# Designing a nanobody against ribonuclease P protein component 4

The target is archaeal ribonuclease P protein component 4: MKNKSKLKKEVLSTVNNLFKLAEVVSRDNPKLANKYINLARKNAMKVNLKLPRNLKRKFCKHCYSYLVPGKNCRVRMHKSRIIYYCFNCKKYMRFVKR

The starting binder is a nanobody: QVQLVESGGGSAQPGGSLRLSCAVSGSISSVNLYGWFRQAPGKQRELVARILKPGGLTNYADSVKGRFTISRDNGWNTVYLQSNSLKPEDSAVYYCNVLSIGSGSSEYYDYWGQGTQVTVSS

A model of the two together, with the target as the first chain:
């Protein structure tokens, strides 16, 4: 039986790399960036890996679009929260500032 | 180091076909984005097609969809561009590209071939 902690670390490395690729292609090919995000999510689900907060902020939790502030989403600070508004699905994500 | 060598360029008539090849050698990371770009005289280099290792997910420029196909051998040692229904507008120098993600780093390694000329008659 493989060590699940070691497998999760290997999958996290792949997920991080897919997010880097999504960033590289996001301005020229946003649909491809979204596909990389979906592939990263599928890999994480296979091993029950919870995505870190820094990655959760990079895509819309409602429509899974890769988010580019100023292009397809707006980011605002309101008291102790970071609020993302996705222009694609017109829904909000809210994160507690830490 | 990754090294890239293109071949298969040449002349074609409108409606013809060419198959470009890119031999890839050197160290390979687990995640690579393989691509073909092209540059016509006086224009900026533009994306033609990409294929992702792992998984083989592809992407094409709108101007080549349905006409061009990116593929690779089983070992990812050669990446191909099958260019069908060629138009004079497809005339350009075609470059192979690999974007390789280094382990433990936020940096990307961007490798380019020397290019191969494709000329489609008017």
């Amino acid at each position: 039986m493989k060590n699940k902690s070691k497998l999760k670390k290997e999958v996290l490395s792949t997920v991080n790399n897919l997010f880097k690729l999504a960033e590289v292609v996001s301005r020229d090919n946003p649909k491809l960036a979204n596909k990389y995000i979906n592939l990263a999510r599928k890999n994480a689900m296979k091993v029950n890996l919870k995505l870190p907060r820094n990655l959760k902020r990079k895509f819309c939790k409602h429509c899974y679009s890769y988010l580019v502030p100023g292009k397809n989403c707006r980011v605002r600070m309101h008291k102790s929260r970071i609020i993302y508004y996705c222009f694609n699905c017109k829904k909000y994500m809210r994160f507690v500032k830490r | 180091q990754v090294q890239l060598v293109e071949s298969g360029g040449g002349s074609a008539q409108p409606g013809g076909s060419l198959r470009l090849s890119c031999a890839v050698s050197g160290s390979i990371s687990s995640v690579n984005l393989y691509g073909w770009f092209r540059q016509a005289p006086g224009k900026q280099r533009e994306l033609v097609a990409r294929i992702l290792k792992p998984g083989g997910l592809t992407n094409y420029a709108d101007s080549v969809k349905g006409r061009f196909t990116i593929s690779r051998d089983n070992g990812w040692n050669t990446v191909y561009l099958q260019s069908n229904s060629l138009k004079p507008e497809d005339s350009a120098v075609y470059y192979c590209n690999v974007l390789s993600i280094g382990s433990g780093s936020s940096e990307y390694y961007d490798y380019w071939g020397q290019g191969t000329q494709v000329t489609v008659s008017s």

The site is a mostly helical stretch of the target. Leu18, Leu21, Val24, Val25, Leu32, Tyr36 and Leu39 give it a hydrophobic surface, while Thr14, Asn17, Lys20, Asp28, Lys35 and the loop residue Asn29 offer polar groups.

All structures and binding outcomes here are computed, not measured. Residues are numbered sequentially along each chain, without an antibody numbering scheme. Each step edits the incumbent, the best binder so far, beginning with a starting design that the model cannot place reliably on the target.

## 1. Leu57Ile + Asn59Asp

Say we engineer Leu57Ile + Asn59Asp into the binder's CDR2. Is the prediction a gain, a loss or no real change in binding? A large gain.

A defined pose appears. Ile57 rests against the target's Lys35, Tyr36 and Leu39, a natural setting for a branched hydrocarbon. Asp59 hydrogen-bonds to the target's Asn29 and lies against Leu32. This step cannot divide the credit between the edits, and both enter the incumbent.

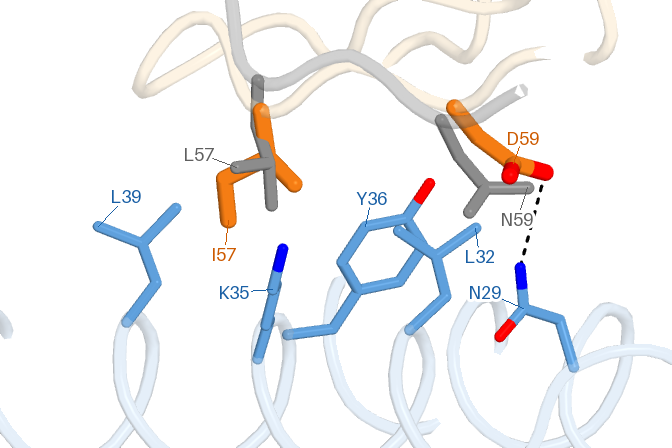
Leu57Ile + Asn59Asp, with old side chains in gray, new ones in orange, and target Asn29, Leu32, Lys35, Tyr36 and Leu39 in blue. Each close-up shows one of several predicted models, with close polar atoms joined by dashes; only those that persist from model to model count as bonds in the text.

## 2. Glu107Arg

Does Glu107Arg, in CDR3, bring stronger predicted binding than the incumbent's? Yes, stronger binding results.

The edit reverses a charge, but neither side chain keeps a steady contact with the target, so the contacts leave the gain unexplained. Arg107 is carried forward.

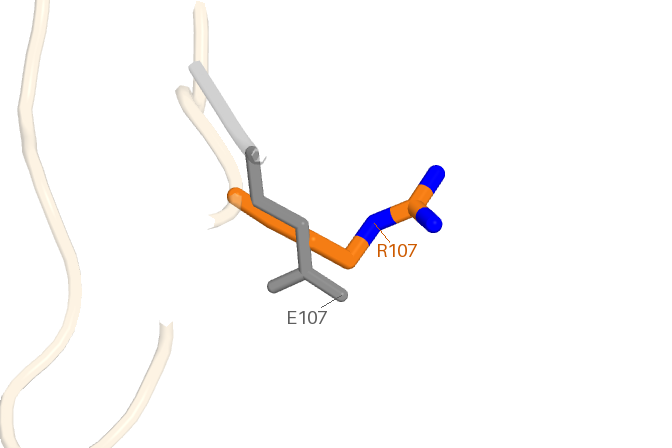
Glu107Arg, with no target residue near enough to draw.

## 3. Leu52Ala

Does Leu52Ala, in CDR2, weaken the modelled interaction? Yes, greatly.

Leu52 reaches the target's Leu18 and Tyr36, whereas alanine keeps Tyr36 and trades Leu18 for Leu21. The binder's Leu33 and Pro54 pick up contacts, but its Val31 leaves target Thr14 and its Leu99 leaves target Leu21 and Val24. Leucine's bulk probably fills a hydrophobic space that keeps the loops properly seated. Leu52 stays.

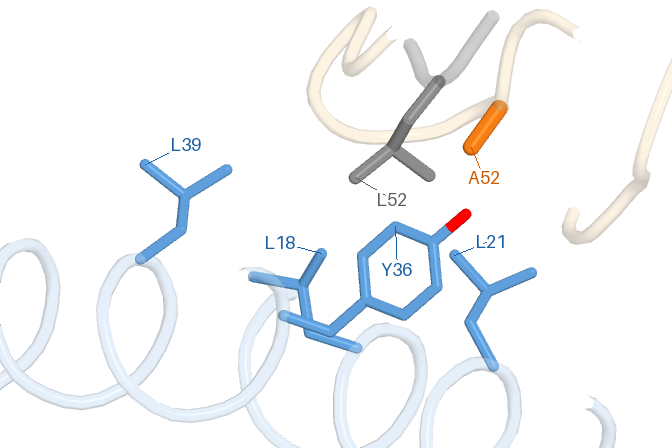
Leu52Ala beside target Leu18, Leu21, Tyr36 and Leu39.

## 4. Asp59Asn

Suppose we restore the original CDR2 residue with Asp59Asn. Should we expect gain, loss or little change? A loss.

Asparagine still touches the target's Leu32 but lacks the hydrogen bond to Asn29. The side chains are nearly the same size, which points to aspartate's charged carboxylate as the useful feature. The incumbent keeps Asp59.

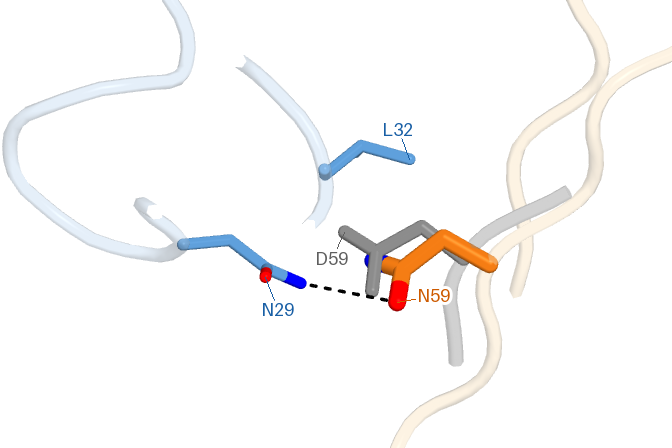
Asp59Asn beside target Asn29 and Leu32.

## 5. Asp59Tyr + Tyr108Arg

Is Asp59Tyr + Tyr108Arg predicted to bind more strongly than the incumbent? No, binding weakens sharply.

Tyr59 lies against the target's Asn29 and Leu32 without aspartate's hydrogen bond. In CDR3, Tyr108 touches target Lys20 and Val24 and hydrogen-bonds to the Lys20 backbone, while arginine retains only Val24. Either edit could be responsible, and neither is kept.

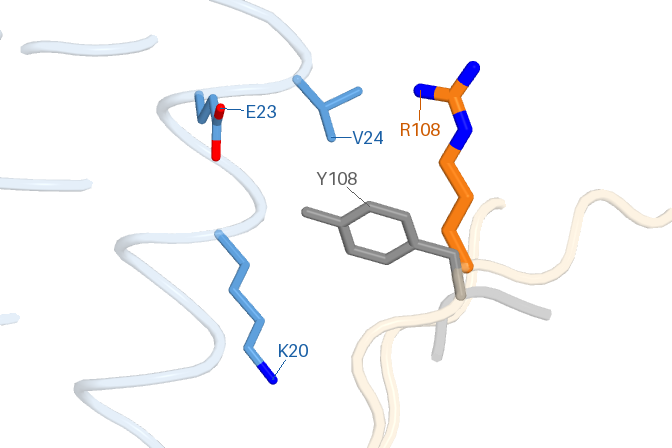
The Tyr108Arg edit beside target Lys20, Glu23 and Val24.

## 6. Leu99Lys

Does Leu99Lys, in CDR3, loosen the predicted interaction? No, the interaction tightens.

Leu99 touches the target's Leu21 and Val24, and lysine touches only Val24. The binder's Tyr108 also slips off target Lys20. In exchange, binder Val31 reaches target Leu18, Leu33 reaches Leu21, and Arg50 reaches Val25. A long, flexible chain may preserve the Val24 contact while letting its neighbors settle closer. Lys99 joins the incumbent.

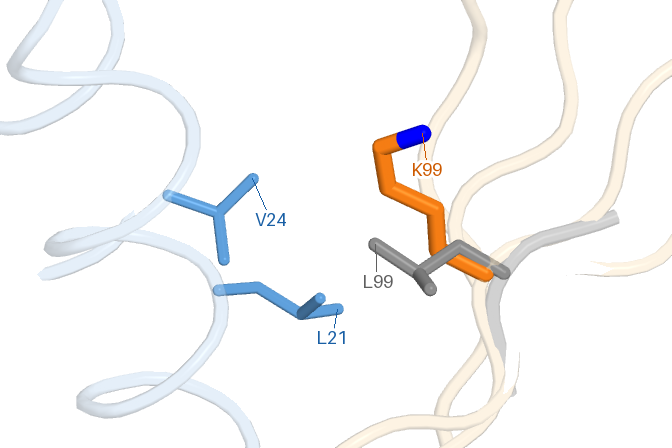
Leu99Lys beside target Leu21 and Val24.

## 7. Val31Tyr

Say we put Val31Tyr into CDR1. Does the model give a gain, a loss or no real change? A large loss.

Valine contacts the target's Thr14, Asn17 and Leu18. Tyrosine adds a hydrogen bond to Thr14 but gives up Leu18, and the binder's Leu33 and Leu52 lose target Leu21 and Leu18, respectively. The ring seems too bulky, costing more in hydrophobic packing than its new bond returns. Val31 remains.

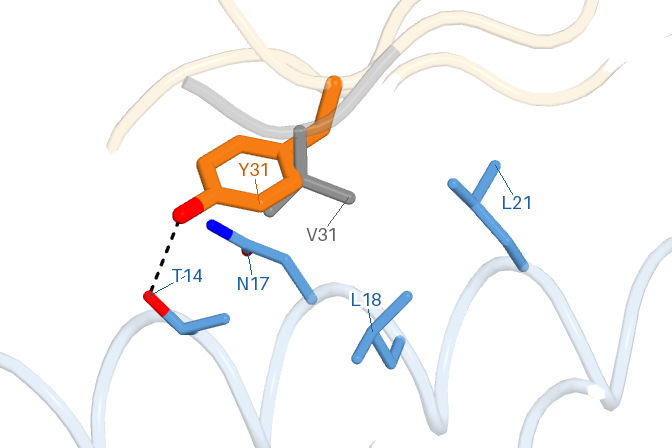
Val31Tyr beside target Thr14, Asn17, Leu18 and Leu21.

## 8. Asp59Trp

Does Asp59Trp strengthen computed binding? No, binding becomes far weaker.

Aspartate's hydrogen bond to the target's Asn29 and its contact with Leu32 give way to a complex with no reliable pose. A large, uncharged ring is presumably a poor substitute for a small carboxylate here. The edit is dropped.

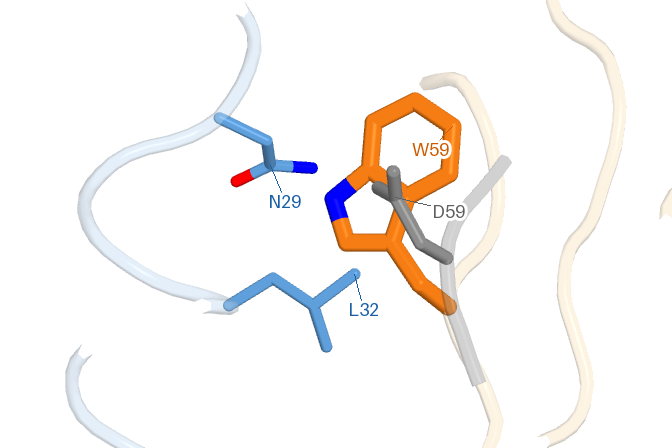
Asp59Trp beside target Asn29 and Leu32.

## 9. Pro54Val + Tyr108Leu

Is Pro54Val + Tyr108Leu expected to weaken the interaction? No, it is essentially unaffected.

In CDR2, Pro54 only grazes the target's Thr14, Leu18 and Leu39, while valine sits firmly against Thr14 and Leu39. In CDR3, leucine exchanges tyrosine's Val24 contact for glancing ones with target Lys20, Leu21 and Val24. The backbone hydrogen bond between binder Ser105 and target Lys20 also disappears. The edits may cancel, or each may matter little. The incumbent stands.

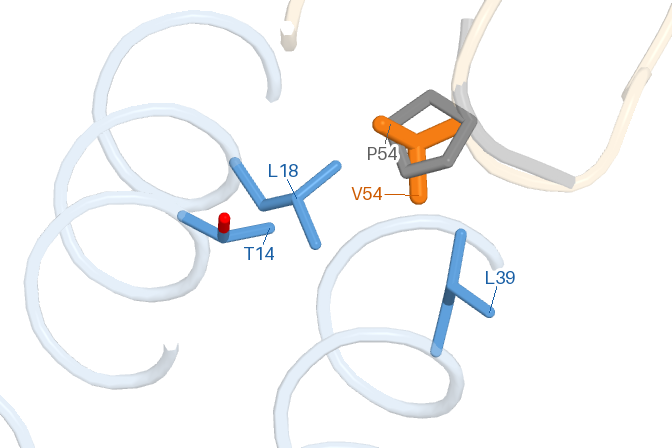
The Pro54Val edit beside target Thr14, Leu18 and Leu39.

## 10. Arg50Ile

With Arg50Ile in CDR2, is the forecast a gain, a loss or much the same binding? A heavy loss.

Arg50 lies against the target's Val25 and Leu32 and forms a salt bridge with Asp28. Isoleucine has neither that reach nor the charge, and the binder adopts another pose, with Ile50 against target Leu39. Arginine probably helps fix the binder's orientation, and it stays.

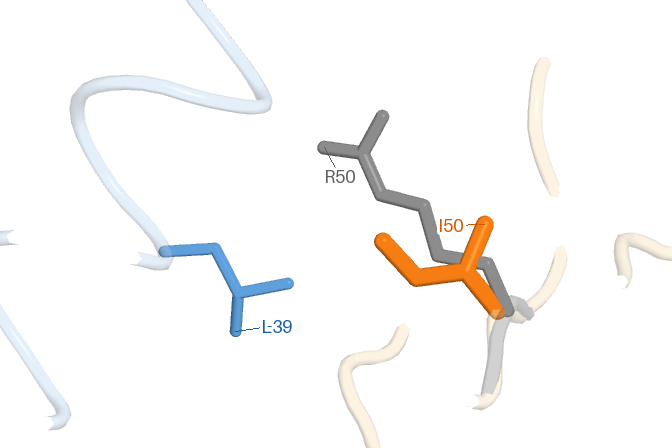
Arg50Ile near target Leu39, with the old binder superimposed on the new pose.

## 11. Leu33Phe

Does Leu33Phe, in CDR1, improve on the incumbent's predicted binding? No, binding falls steeply.

Both side chains touch the target's Leu21. The variant adds hydrogen bonds from binder Ser30 to target Thr14 and from the binder's Ile101 backbone to target Asn17, and binder Leu52 reaches Leu21. However, the binder's Arg50 loses Val25, Leu32 and the Asp28 salt bridge. The larger ring appears to shift the binder away from that anchor. Leu33 is retained.

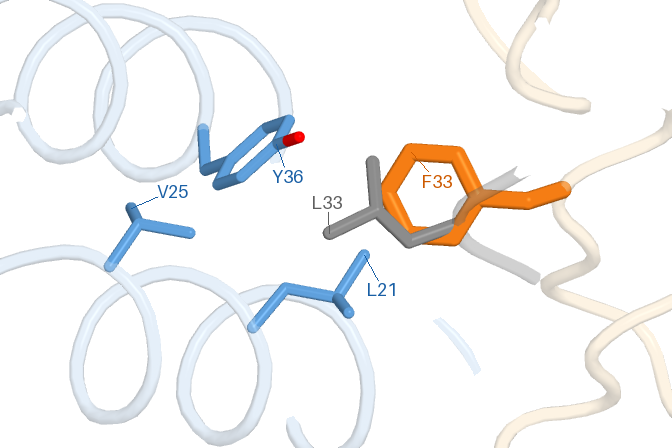
Leu33Phe beside target Leu21, Val25 and Tyr36.

## 12. Lys99Ser

Does Lys99Ser weaken the computed interaction? Yes, by a wide margin.

Lysine reaches the target's Val24, but serine makes no lasting contact. The binder's Arg50 again loses target Val25, Asp28 and Leu32. Since leucine and lysine both reach Val24 and both fare better than serine, this position likely needs some hydrocarbon length. Lys99 stays.

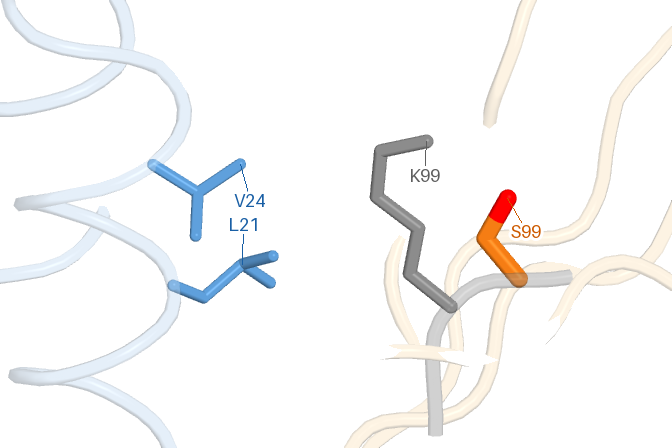
Lys99Ser beside target Leu21 and Val24.

## 13. Leu33Lys

Say we make Leu33Lys. Gain, loss or no real change in modelled binding? A large loss.

Leucine rests on the target's Leu21, whereas the lysine variant cannot be placed with confidence. Burying a charge on this greasy surface is probably costly. Taken with the phenylalanine result, this suggests that both size and hydrophobicity matter at position 33. The incumbent is unchanged.

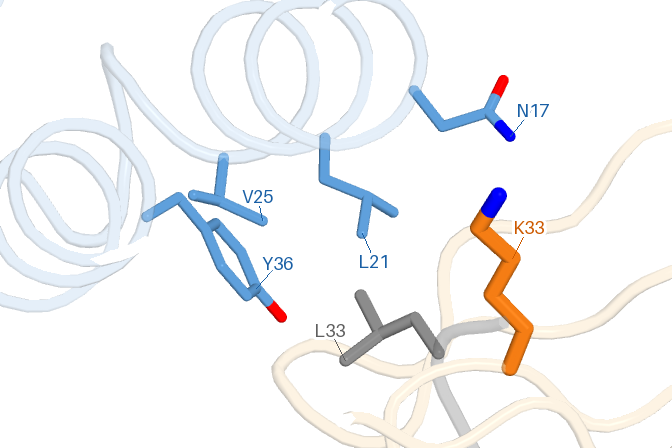
Leu33Lys beside target Asn17, Leu21, Val25 and Tyr36.

## 14. Val31Ala

Does Val31Ala bring stronger predicted binding? No, it roughly matches the incumbent.

Alanine keeps the target's Asn17 and Leu18 but loses Thr14. The binder's neighboring Ser30 now touches Thr14 and hydrogen-bonds to both it and Asn17, which may compensate. Position 31 seems to tolerate shrinking much better than growing. With no clear gain, valine stays.

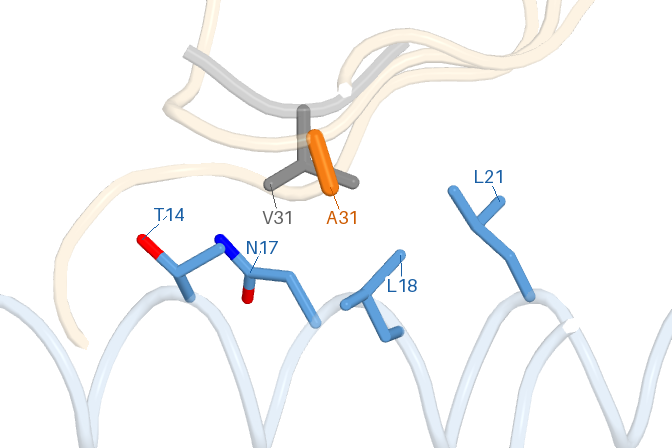
Val31Ala beside target Thr14, Asn17, Leu18 and Leu21.

## 15. Ile101Gln

Does Ile101Gln, in CDR3, weaken the predicted interaction? Yes, severely.

Isoleucine nestles against the target's Asn17, Lys20 and Leu21. Glutamine holds no stable contact, and the binder moves to a different pose. A polar amide apparently cannot replace branched hydrocarbon against this helix. Ile101 is kept.

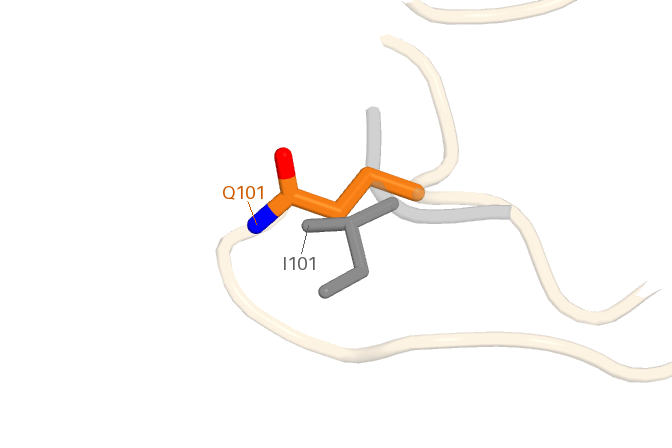
Ile101Gln with the old binder superimposed on the new pose and no target residue near enough to draw.

## 16. Gly55Pro

Suppose CDR2 receives Gly55Pro. Is binding expected to rise, fall or hold? It falls a long way.

Glycine merely brushes the target's Leu39, yet with proline no dependable pose emerges. So faint a contact hardly explains the result. Glycine permits backbone angles that proline forbids, so the edit may distort the loop carrying the binder's Leu52 and Ile57. Gly55 remains.

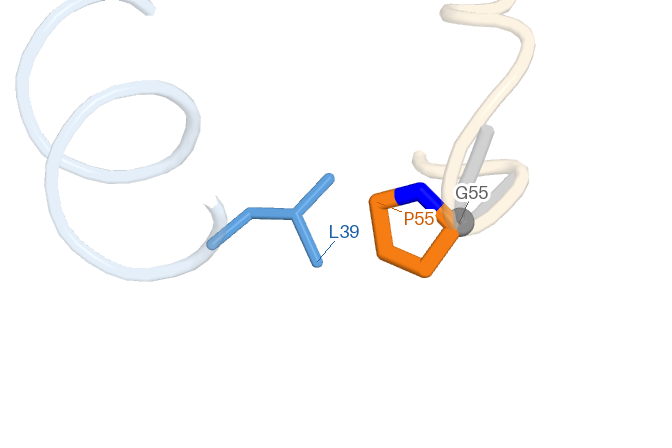
Gly55Pro near target Leu39, with the variant superimposed on the earlier design's pose.

## 17. Asp59Asn

Now that the incumbent carries Lys99, does Asp59Asn give stronger computed binding? No, binding is much weaker.

This time asparagine keeps both the hydrogen bond to the target's Asn29 and the Leu32 contact. Binder Val31 gains target Leu21, while binder Arg50 loses target Val25. These small shifts do not readily explain the drop. The hydrogen bond alone appears insufficient, and the negative charge, absent from every replacement tried, may be what matters. Asp59 stays.

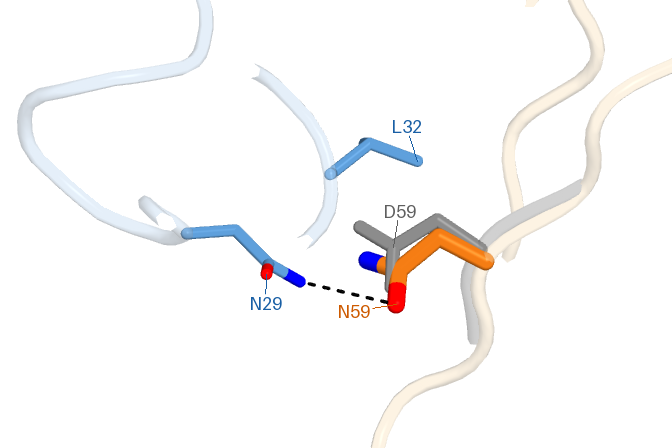
Asp59Asn beside target Asn29 and Leu32.

## 18. Ile101Lys

Does Ile101Lys weaken the modelled interaction? Yes, substantially.

Isoleucine's contacts with the target's Asn17, Lys20 and Leu21 vanish, and in an altered pose lysine only skims target Glu23. As with glutamine, a polar tip seems ill suited to a spot filled by hydrocarbon. The edit is not kept.

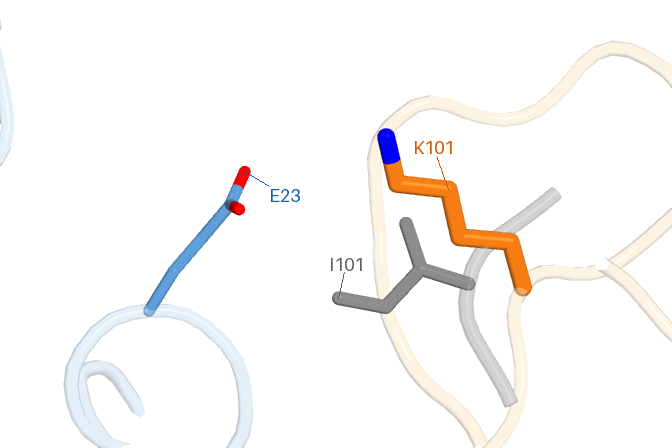
Ile101Lys near target Glu23, with the old binder superimposed on the new pose.

## What the predictions favor

The best design carries Leu57Ile + Asn59Asp + Leu99Lys + Glu107Arg. It has a confidently modelled interface and is predicted to bind far better than the start.

Its sequence is: QVQLVESGGGSAQPGGSLRLSCAVSGSISSVNLYGWFRQAPGKQRELVARILKPGGITDYADSVKGRFTISRDNGWNTVYLQSNSLKPEDSAVYYCNVKSIGSGSSRYYDYWGQGTQVTVSS

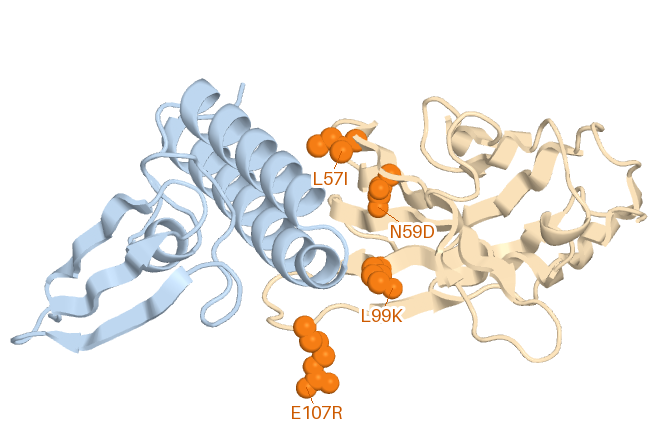
The final complex, with the target in pale blue, the binder in pale orange and side chains that differ from the start as orange spheres.

The predictions favor closely fitted aliphatic side chains over the target's hydrophobic surface. Binder Leu33 covers target Leu21, Leu52 meets Leu18 and Tyr36, and Ile101 sits among Asn17, Lys20 and Leu21. Binder Ile57 contacts target Lys35, Tyr36 and Leu39, though its contribution is never isolated. Position 31, facing target Asn17 and Leu18, does best with something small, either valine or alanine.

Particular charged residues are also favored: binder Arg50 for its salt bridge to target Asp28, Asp59 beside target Asn29, and the long Lys99 against target Val24. Binder Tyr108 and the Ser105 backbone add contacts to target Val24 and Lys20 that appear less essential. Arg107 helps for reasons the contacts do not reveal.

The predictions argue against aromatic rings at binder positions 31 and 33, polar or charged side chains at 33 and 101, short ones at 52 and 99, proline at 55, and removing the charge at 50 or 59. Even new hydrogen bonds fail to compensate when an edit disturbs the hydrophobic packing or pulls the binder's Arg50 away from the target's Asp28.